# Side-chain swaps in a nanobody against a bacterial endonuclease

The starting design is a 114-residue nanobody (VHH), modelled with its CDR loops and part of its framework against an endonuclease from Gammaproteobacteria.

Target, possibly one domain of the enzyme: MFIKDIDFQVSFSDFSEKHYKKRFQKKYTKEWAITEKAIIESLKRVYRLKDTDRLDCIKFCEPYGLFKFDFAVAGTQKSPKKSGNRIILFLDNEKENIDVLLIYHKDDLEKRRSETEAWKYLIKNNFPTIWKNIFNSHDNP

Starting nanobody: DVQLQESGGGLVQAGGSLRLSCAASGSTSSIYSAGWWRQAPGKEREFVARIYFIGITDLADSVKGRFTISIDSAENTLALQMNRLKPEDTAVYYCFARGKRDYWGQGTQVTVSS

A model of the two together, with the target as the first chain:
Amino acid sequence: MFIKDIDFQVSFSDFSEKHYKKRFQKKYTKEWAITEKAIIESLKRVYRLKDTDRLDCIKFCEPYGLFKFDFAVAGTQKSPKKSGNRIILFLDNEKENIDVLLIYHKDDLEKRRSETEAWKYLIKNNFPTIWKNIFNSHDNP
Amino acid sequence: DVQLQESGGGLVQAGGSLRLSCAASGSTSSIYSAGWWRQAPGKEREFVARIYFIGITDLADSVKGRFTISIDSAENTLALQMNRLKPEDTAVYYCFARGKRDYWGQGTQVTVSS
């Protein structure tokens, strides 16, 4: 393969742990552990997601990418796309790492802003280095 | 080390098409992006197209809608499909790959006559 399929190391940021403990773990006490494991396994093999509707590229600024990922909670009757559940993740091709930055339901974000405005505000304020690398960088070849 | 070899260059009339190919050989497999750059005589080398890990593509504005970049997994080659060619597309086209290091091909000449 000219470009190799590479497994990524997946981690959750402290910010995402704090937020999803507060909302998803409380709401889905029995199902979240299985759901989290499925999320990690899906993102570990992110190269398999490229031909699916579960992963959308927000912006790619080599070697970095910011993506939105749809997921369903185990035992619910909704597809990932229809669930309203979203992850914002940061991908580093050089380190082969994925950092989960935000985990939310689209209806649980601040109502005075669009979904996009709300998660951009959270990323800019809580992950300023990632924000700079993705939105302010012009250093690619 | 990775070695890149371009093929498919040549002479074509304006409005015509060419398909460039780039084969990779050697020991490394850590490449996460690959693409094409070009250089016309007396000009600086300029970006044409690239494909990233996961299939995301990026094209220079001057070639959008005319050029398509892809990876042929069966042949393990990087391809550049160039349609509706113009005389200003005349250049040496270089295959480029990025991983732990940057790799450049030797270049292939594309000449578009009016």

Numbering runs sequentially along each chain and follows no antibody scheme. In CDR2, F53, I54 and I56 cover a largely hydrophobic target surface that includes V46, F60, F67 and L91. The target's E62 takes a hydrogen bond from the binder's S33 and a salt bridge from its R50. The binder's C22, A24, A34, N76 and L78 surround target F2, while its W37 and R98 meet target P141.

All structures here are generated by computer, and every effect on binding is predicted from them rather than measured. Each mutant is built on, and compared with, the best design so far, called the template. Swaps are always in the binder.

1. What do Y32→H and R50→L do together? The mutant ranks far worse. In the template, Y32 in CDR1 lies against target E62, P63, N93 and E94, and R50 in CDR2 pairs with E62. Leucine cannot form that salt bridge, and histidine offers a smaller ring. Either could matter, but the mutant cannot be placed reliably on the target, so its contacts are unknown.

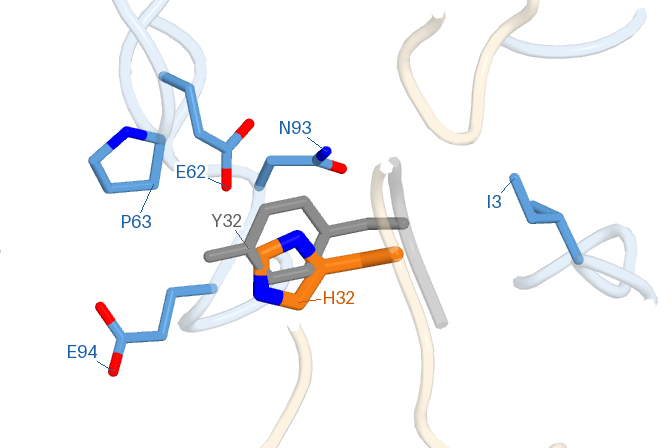
Y32→H beside target E62, P63, N93 and E94, with the old side chain gray, the new one orange and target residues blue. The close-ups each come from a single predicted structure, whose polar contacts are dashed; a bond that most other predictions lack is treated as absent in the text.

2. What about Y32→K and A34→N in CDR1, along with R50→L? This also comes out far behind in the prediction, with no dependable binding position. The ring at 32 and the charge facing target E62 are both gone, and a polar amide replaces the methyl group against target F2. Sharing R50→L with the previous mutant makes the salt bridge a suspect without isolating it.

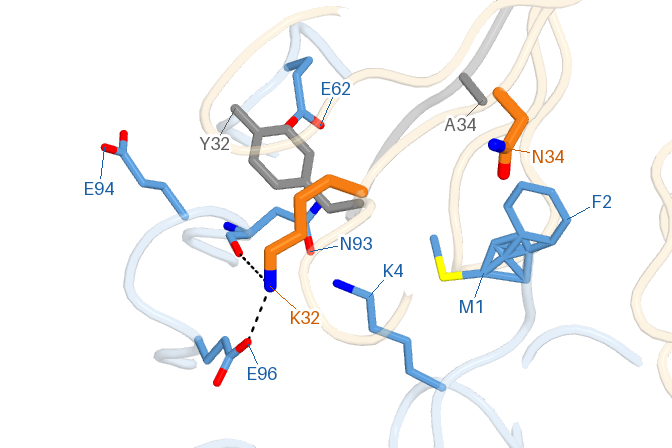
Y32→K and A34→N near target F2, E62, N93 and E94.

3. How does T57→I in CDR2 fare? It ranks about the same, and the template stays. Neither threonine nor isoleucine keeps steady contact with the target, so the added hydrophobic surface probably has nothing to cover.

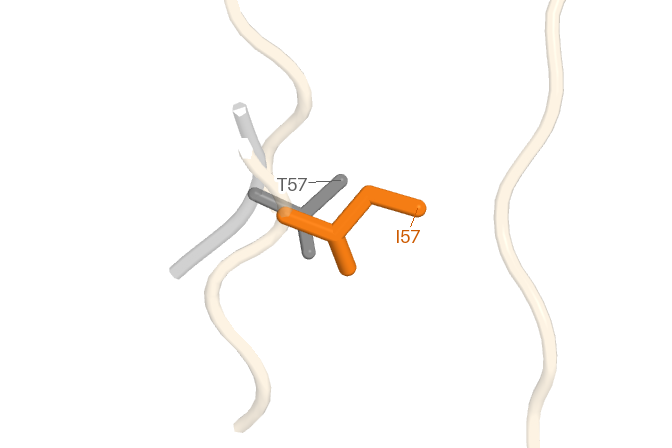
T57→I, with no target residue near enough to draw.

4. What follows from S29→Q, Y32→H and R98→Y? The design ranks far worse. In the template, S29 in CDR1 grazes target K4, Y32 spans the patch around target E62 and N93, and R98 in CDR3 rests on target P141. The mutant's placement is uncertain. Shrinking the ring or removing a positive charge near an acidic surface could each contribute.

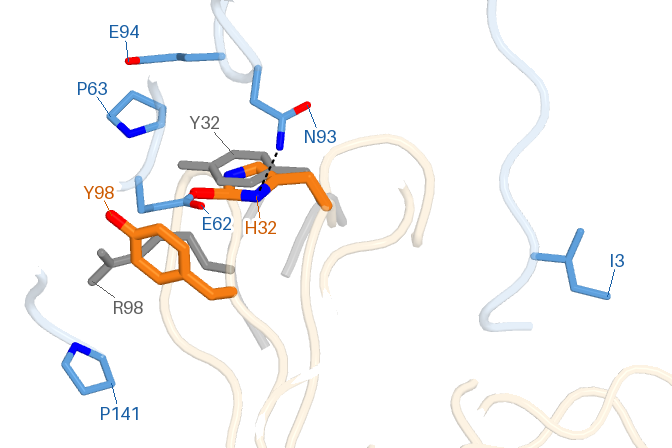
Y32→H and R98→Y with target E62, P63, N93, E94 and P141.

5. Where do I51→M and R98→H leave the design? It comes out behind. I51 in CDR2 only brushes target I3, and histidine is shorter than the arginine that reaches target P141, as well as mostly uncharged. With no trustworthy model of the new complex, the cause stays open.

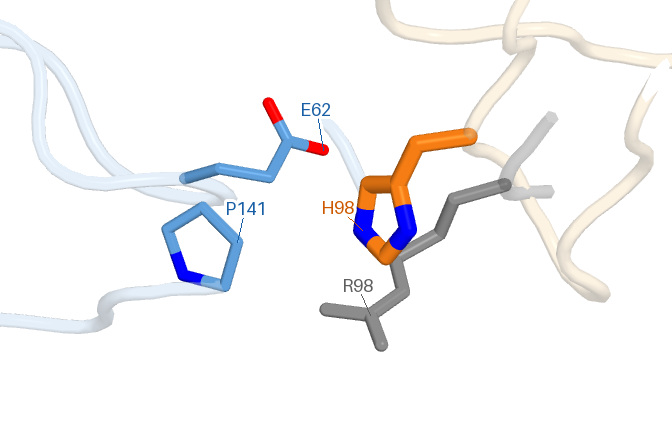
R98→H near target E62 and P141.

6. What happens with S33→F and A97→W? The pair ranks far worse and finds no convincing position on the target. Phenylalanine lacks the hydroxyl that S33 offers target E62, and tryptophan puts a large ring in CDR3 where A97 just reaches target F2. A lost hydrogen bond and crowding are both plausible causes.

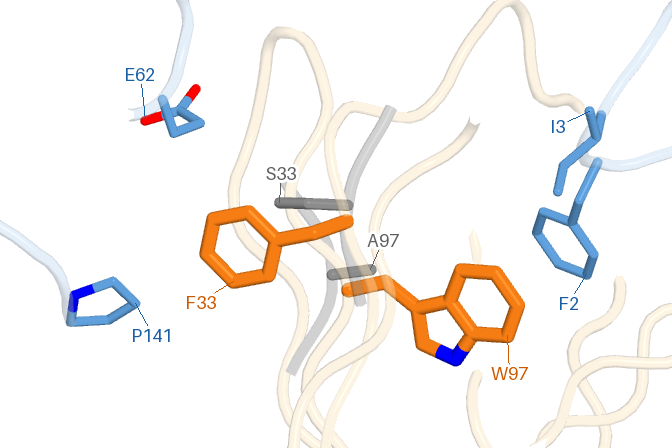
S33→F and A97→W with target F2, I3, E62 and P141.

7. How does Y52→K compare? It ranks worse. This CDR2 tyrosine lies against target F60 and E62. Lysine could in principle pair with the glutamate, but no reliable arrangement emerges to show it. A long, charged side chain may be a poor neighbour for F60 and for the binder's own positive R50.

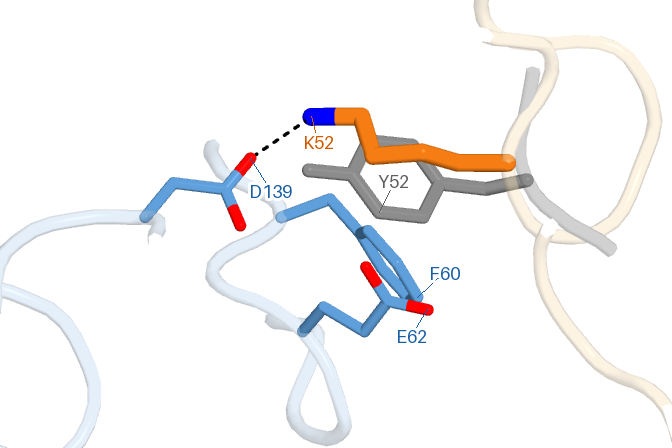
Y52→K beside target F60, E62 and D139.

8. What do S29→G and I54→L bring? The mutant ranks better and becomes the template. Position 29 skims target K4 both before and after. In CDR2, L54 keeps isoleucine's contacts with target K50 and F67 and also reaches V46 and Y47 on the helix. Leucine branches farther from the backbone and may fit this surface better, although neither swap is tested alone.

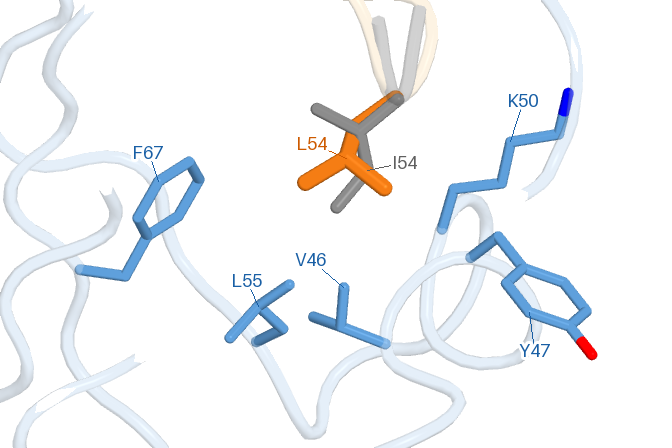
I54→L among target V46, Y47, K50, L55 and F67.

9. What is the effect of D58→K in CDR2? It comes out behind, and the template keeps D58. The aspartate has no steady partner, whereas lysine forms a salt bridge with target D139. Binder F47 gains contact with target P141, but F96 and R98 lose it, and binder I56 leaves target F67. Those losses may outweigh the new charge pair.

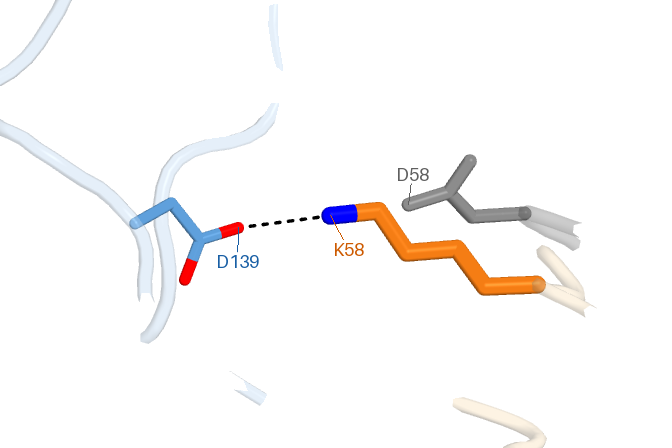
D58→K with target D139.

10. How do Y52→A, F53→S and G55→N fare together? They come out ahead, and all three CDR2 swaps enter the template. A52 still touches target F60 but no longer E62. S53 trades the ring's contacts with target I3, F8 and V46 for a hydrogen bond to N93, and N55 hydrogen-bonds to target D51 where glycine had no partner. Binder R50 and I56 gain contact with F60, while binder D58 now sits near the like-charged target D139. Removing the rings may let the loop settle differently, but the credit belongs to the set.

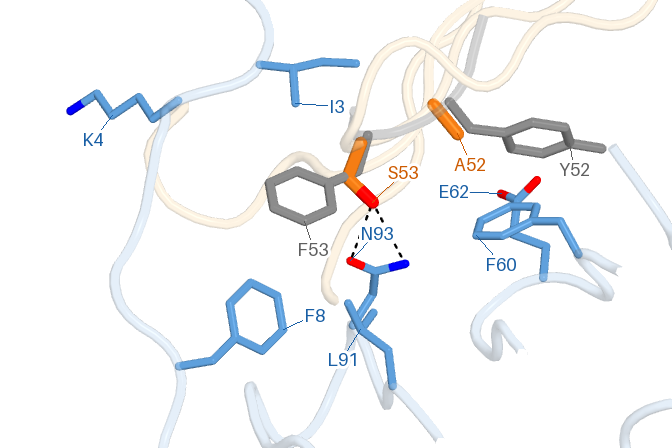
F53→S and Y52→A near target I3, F8, F60, E62 and N93.

11. What does F96→M do in CDR3? The ranking is essentially unchanged, and F96 stays. The ring rests against target P141, which methionine only grazes, suggesting that this particular contact contributes little.

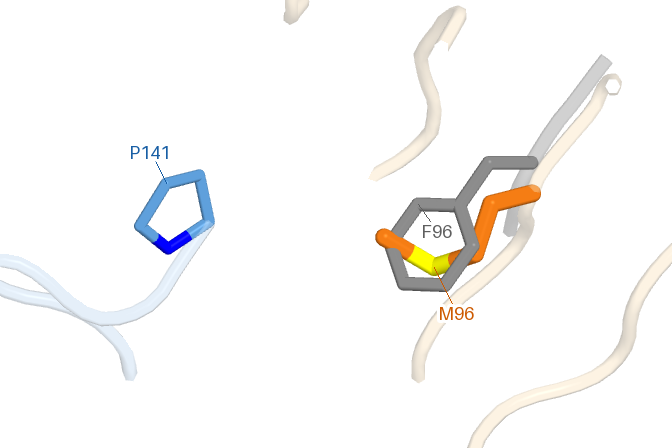
F96→M beside target P141.

12. What comes of I31→S, S33→H and N55→Q? The mutant falls far behind. Position 31 in CDR1 remains in only faint contact with the target's N-terminus. H33 touches target E62 without serine's hydrogen bond, and Q55 loses the bond to target D51, merely brushing K50. Binder R50 gives up F60 and its salt bridge with E62, gaining contact with target D139. Disrupted bonding around E62 is a likely cause, though the swaps are not separated.

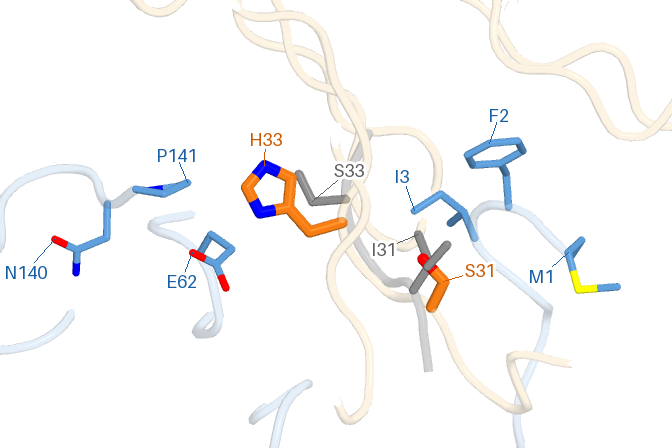
S33→H and I31→S with target M1, F2, I3 and E62.

13. How does A97→Y compare with the template? It ranks far worse. Tyrosine makes fuller contact with target F2 than alanine does, but framework C22 and A24 lose F2, and binder Y32 loses a hydrogen bond to target E94. New contacts, from R98 to target E62 and W104 to target P141, do not compensate. The ring appears to displace F2 from its seat on the framework.

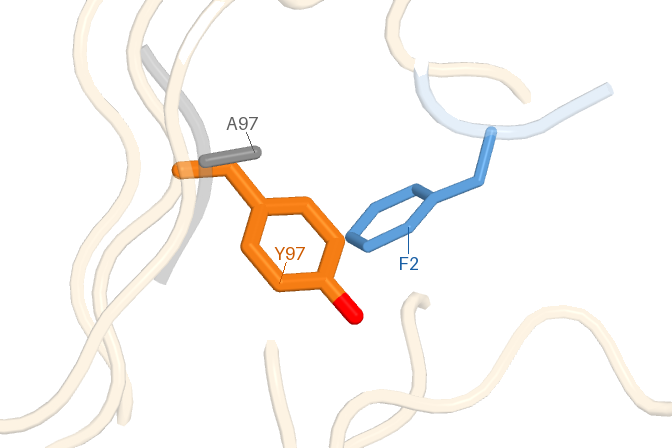
A97→Y beside target F2.

14. What does D58→K do on the present template? This time it ranks better and is carried forward. Lysine removes the close approach of two negative charges, hydrogen-bonds to the backbone of target D139, and lies against D139 and P141. Binder W37 loses P141, and R98 loses a backbone hydrogen bond to target N140. The difference from mutant 9 is the trio of CDR2 swaps, which seems to have created a repulsion that lysine now relieves.

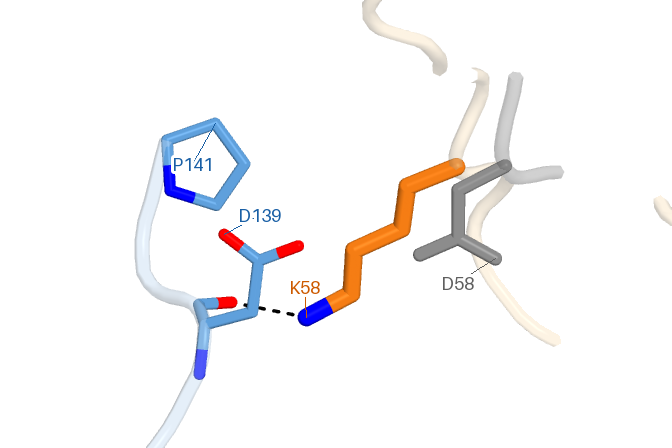
D58→K with target D139 and P141.

15. Where do S33→L and I56→F land? They come out far behind. F56 meets the same target residues as isoleucine, C57, F60 and F67, and binder L54 picks up target Y47. However, L33 cannot hydrogen-bond to target E62, R50 loses both F60 and its E62 salt bridge, and K58 slips off target P141. The resemblance to mutant 12 points toward position 33, without clearing the larger ring at 56.

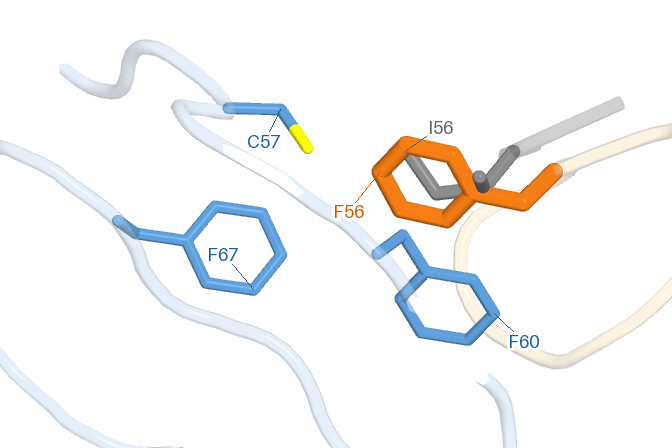
I56→F against target C57, F60 and F67.

16. What about G29→A, S53→Y and N55→W? This combination ranks far worse. A29 stays at the fringe near target K4. Y53 exchanges the hydrogen bond to target N93 for one to the backbone of I6, and touches I6 and F8. W55 lies against target I3 and K50, where asparagine only brushes K50 and D51 in this template. The added contacts do not explain the drop, though these rings may be too bulky for the loop's position.

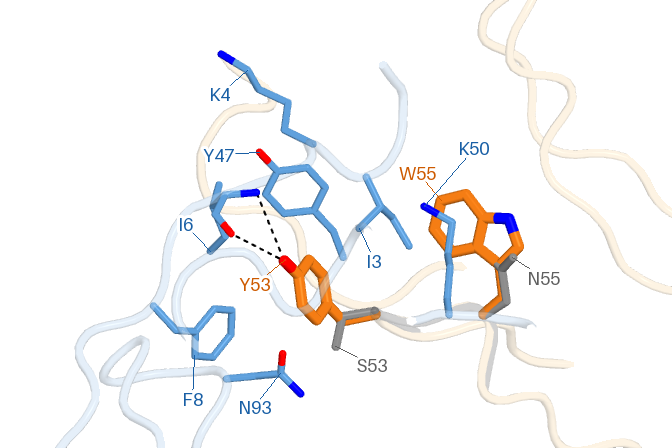
S53→Y and N55→W among target I3, I6, F8, K50 and N93.

17. What if A52→Y, L54→I and K58→D restore three starting residues? The result is far behind the template. Y52 regains target E62 while binder R50 loses target F60. I54 touches target L91 in place of K50, and D58 has no hold on target D139 or P141. Binder Y32 also loses its bond to target E94. This agrees with the earlier gains but cannot show which reversal costs most.

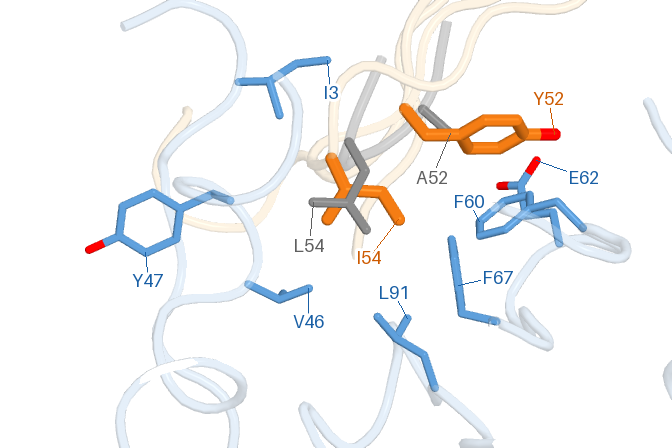
L54→I and A52→Y with target V46, F60, E62, F67 and L91.

The best design is mutant 14, which carries S29→G, Y52→A, F53→S, I54→L, G55→N and D58→K. It ranks far better than the start, and its interface is predicted with confidence.

Final nanobody: DVQLQESGGGLVQAGGSLRLSCAASGSTGSIYSAGWWRQAPGKEREFVARIASLNITKLADSVKGRFTISIDSAENTLALQMNRLKPEDTAVYYCFARGKRDYWGQGTQVTVSS

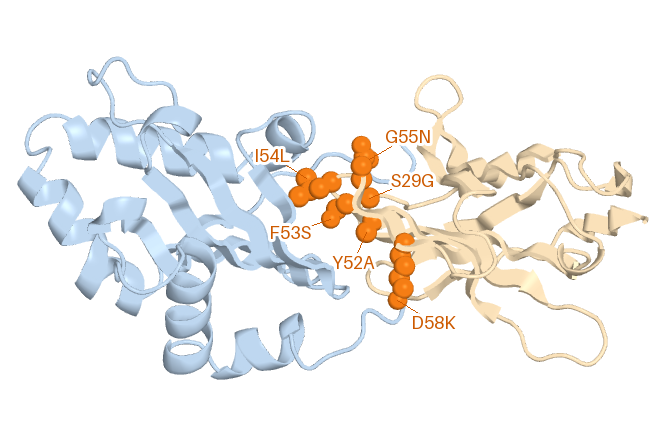
The final complex, with the target pale blue, the binder pale orange and side chains that differ from the start as orange spheres.

The predictions favor a binder that meets target E62 with a small hydrogen-bond donor, S33, and positive charges, R50 and R98. Beside them, Y32 covers target P63 and N93 and bonds to E94. Every mutant altering one of these binder positions ranks lower, though always with other swaps present.

In CDR2, they favor aliphatic L54 and I56 over target V46, C57, F60 and F67, together with small residues at 52 and 53 and asparagine at 55. With that loop in place, lysine at 58 suits the target's tail at D139 and P141. Target F2 is best left against the binder's C22, A24, A34, I71 and L78, with N76 bonding to its backbone and a small residue at 97.

The changes to avoid, by these predictions, are bulk at 33 or 97, loss of the charge at 50, lysine at 52, and large rings at 53 and 55 together. Added contact tends not to pay when it disturbs the arrangement around target E62 or F2.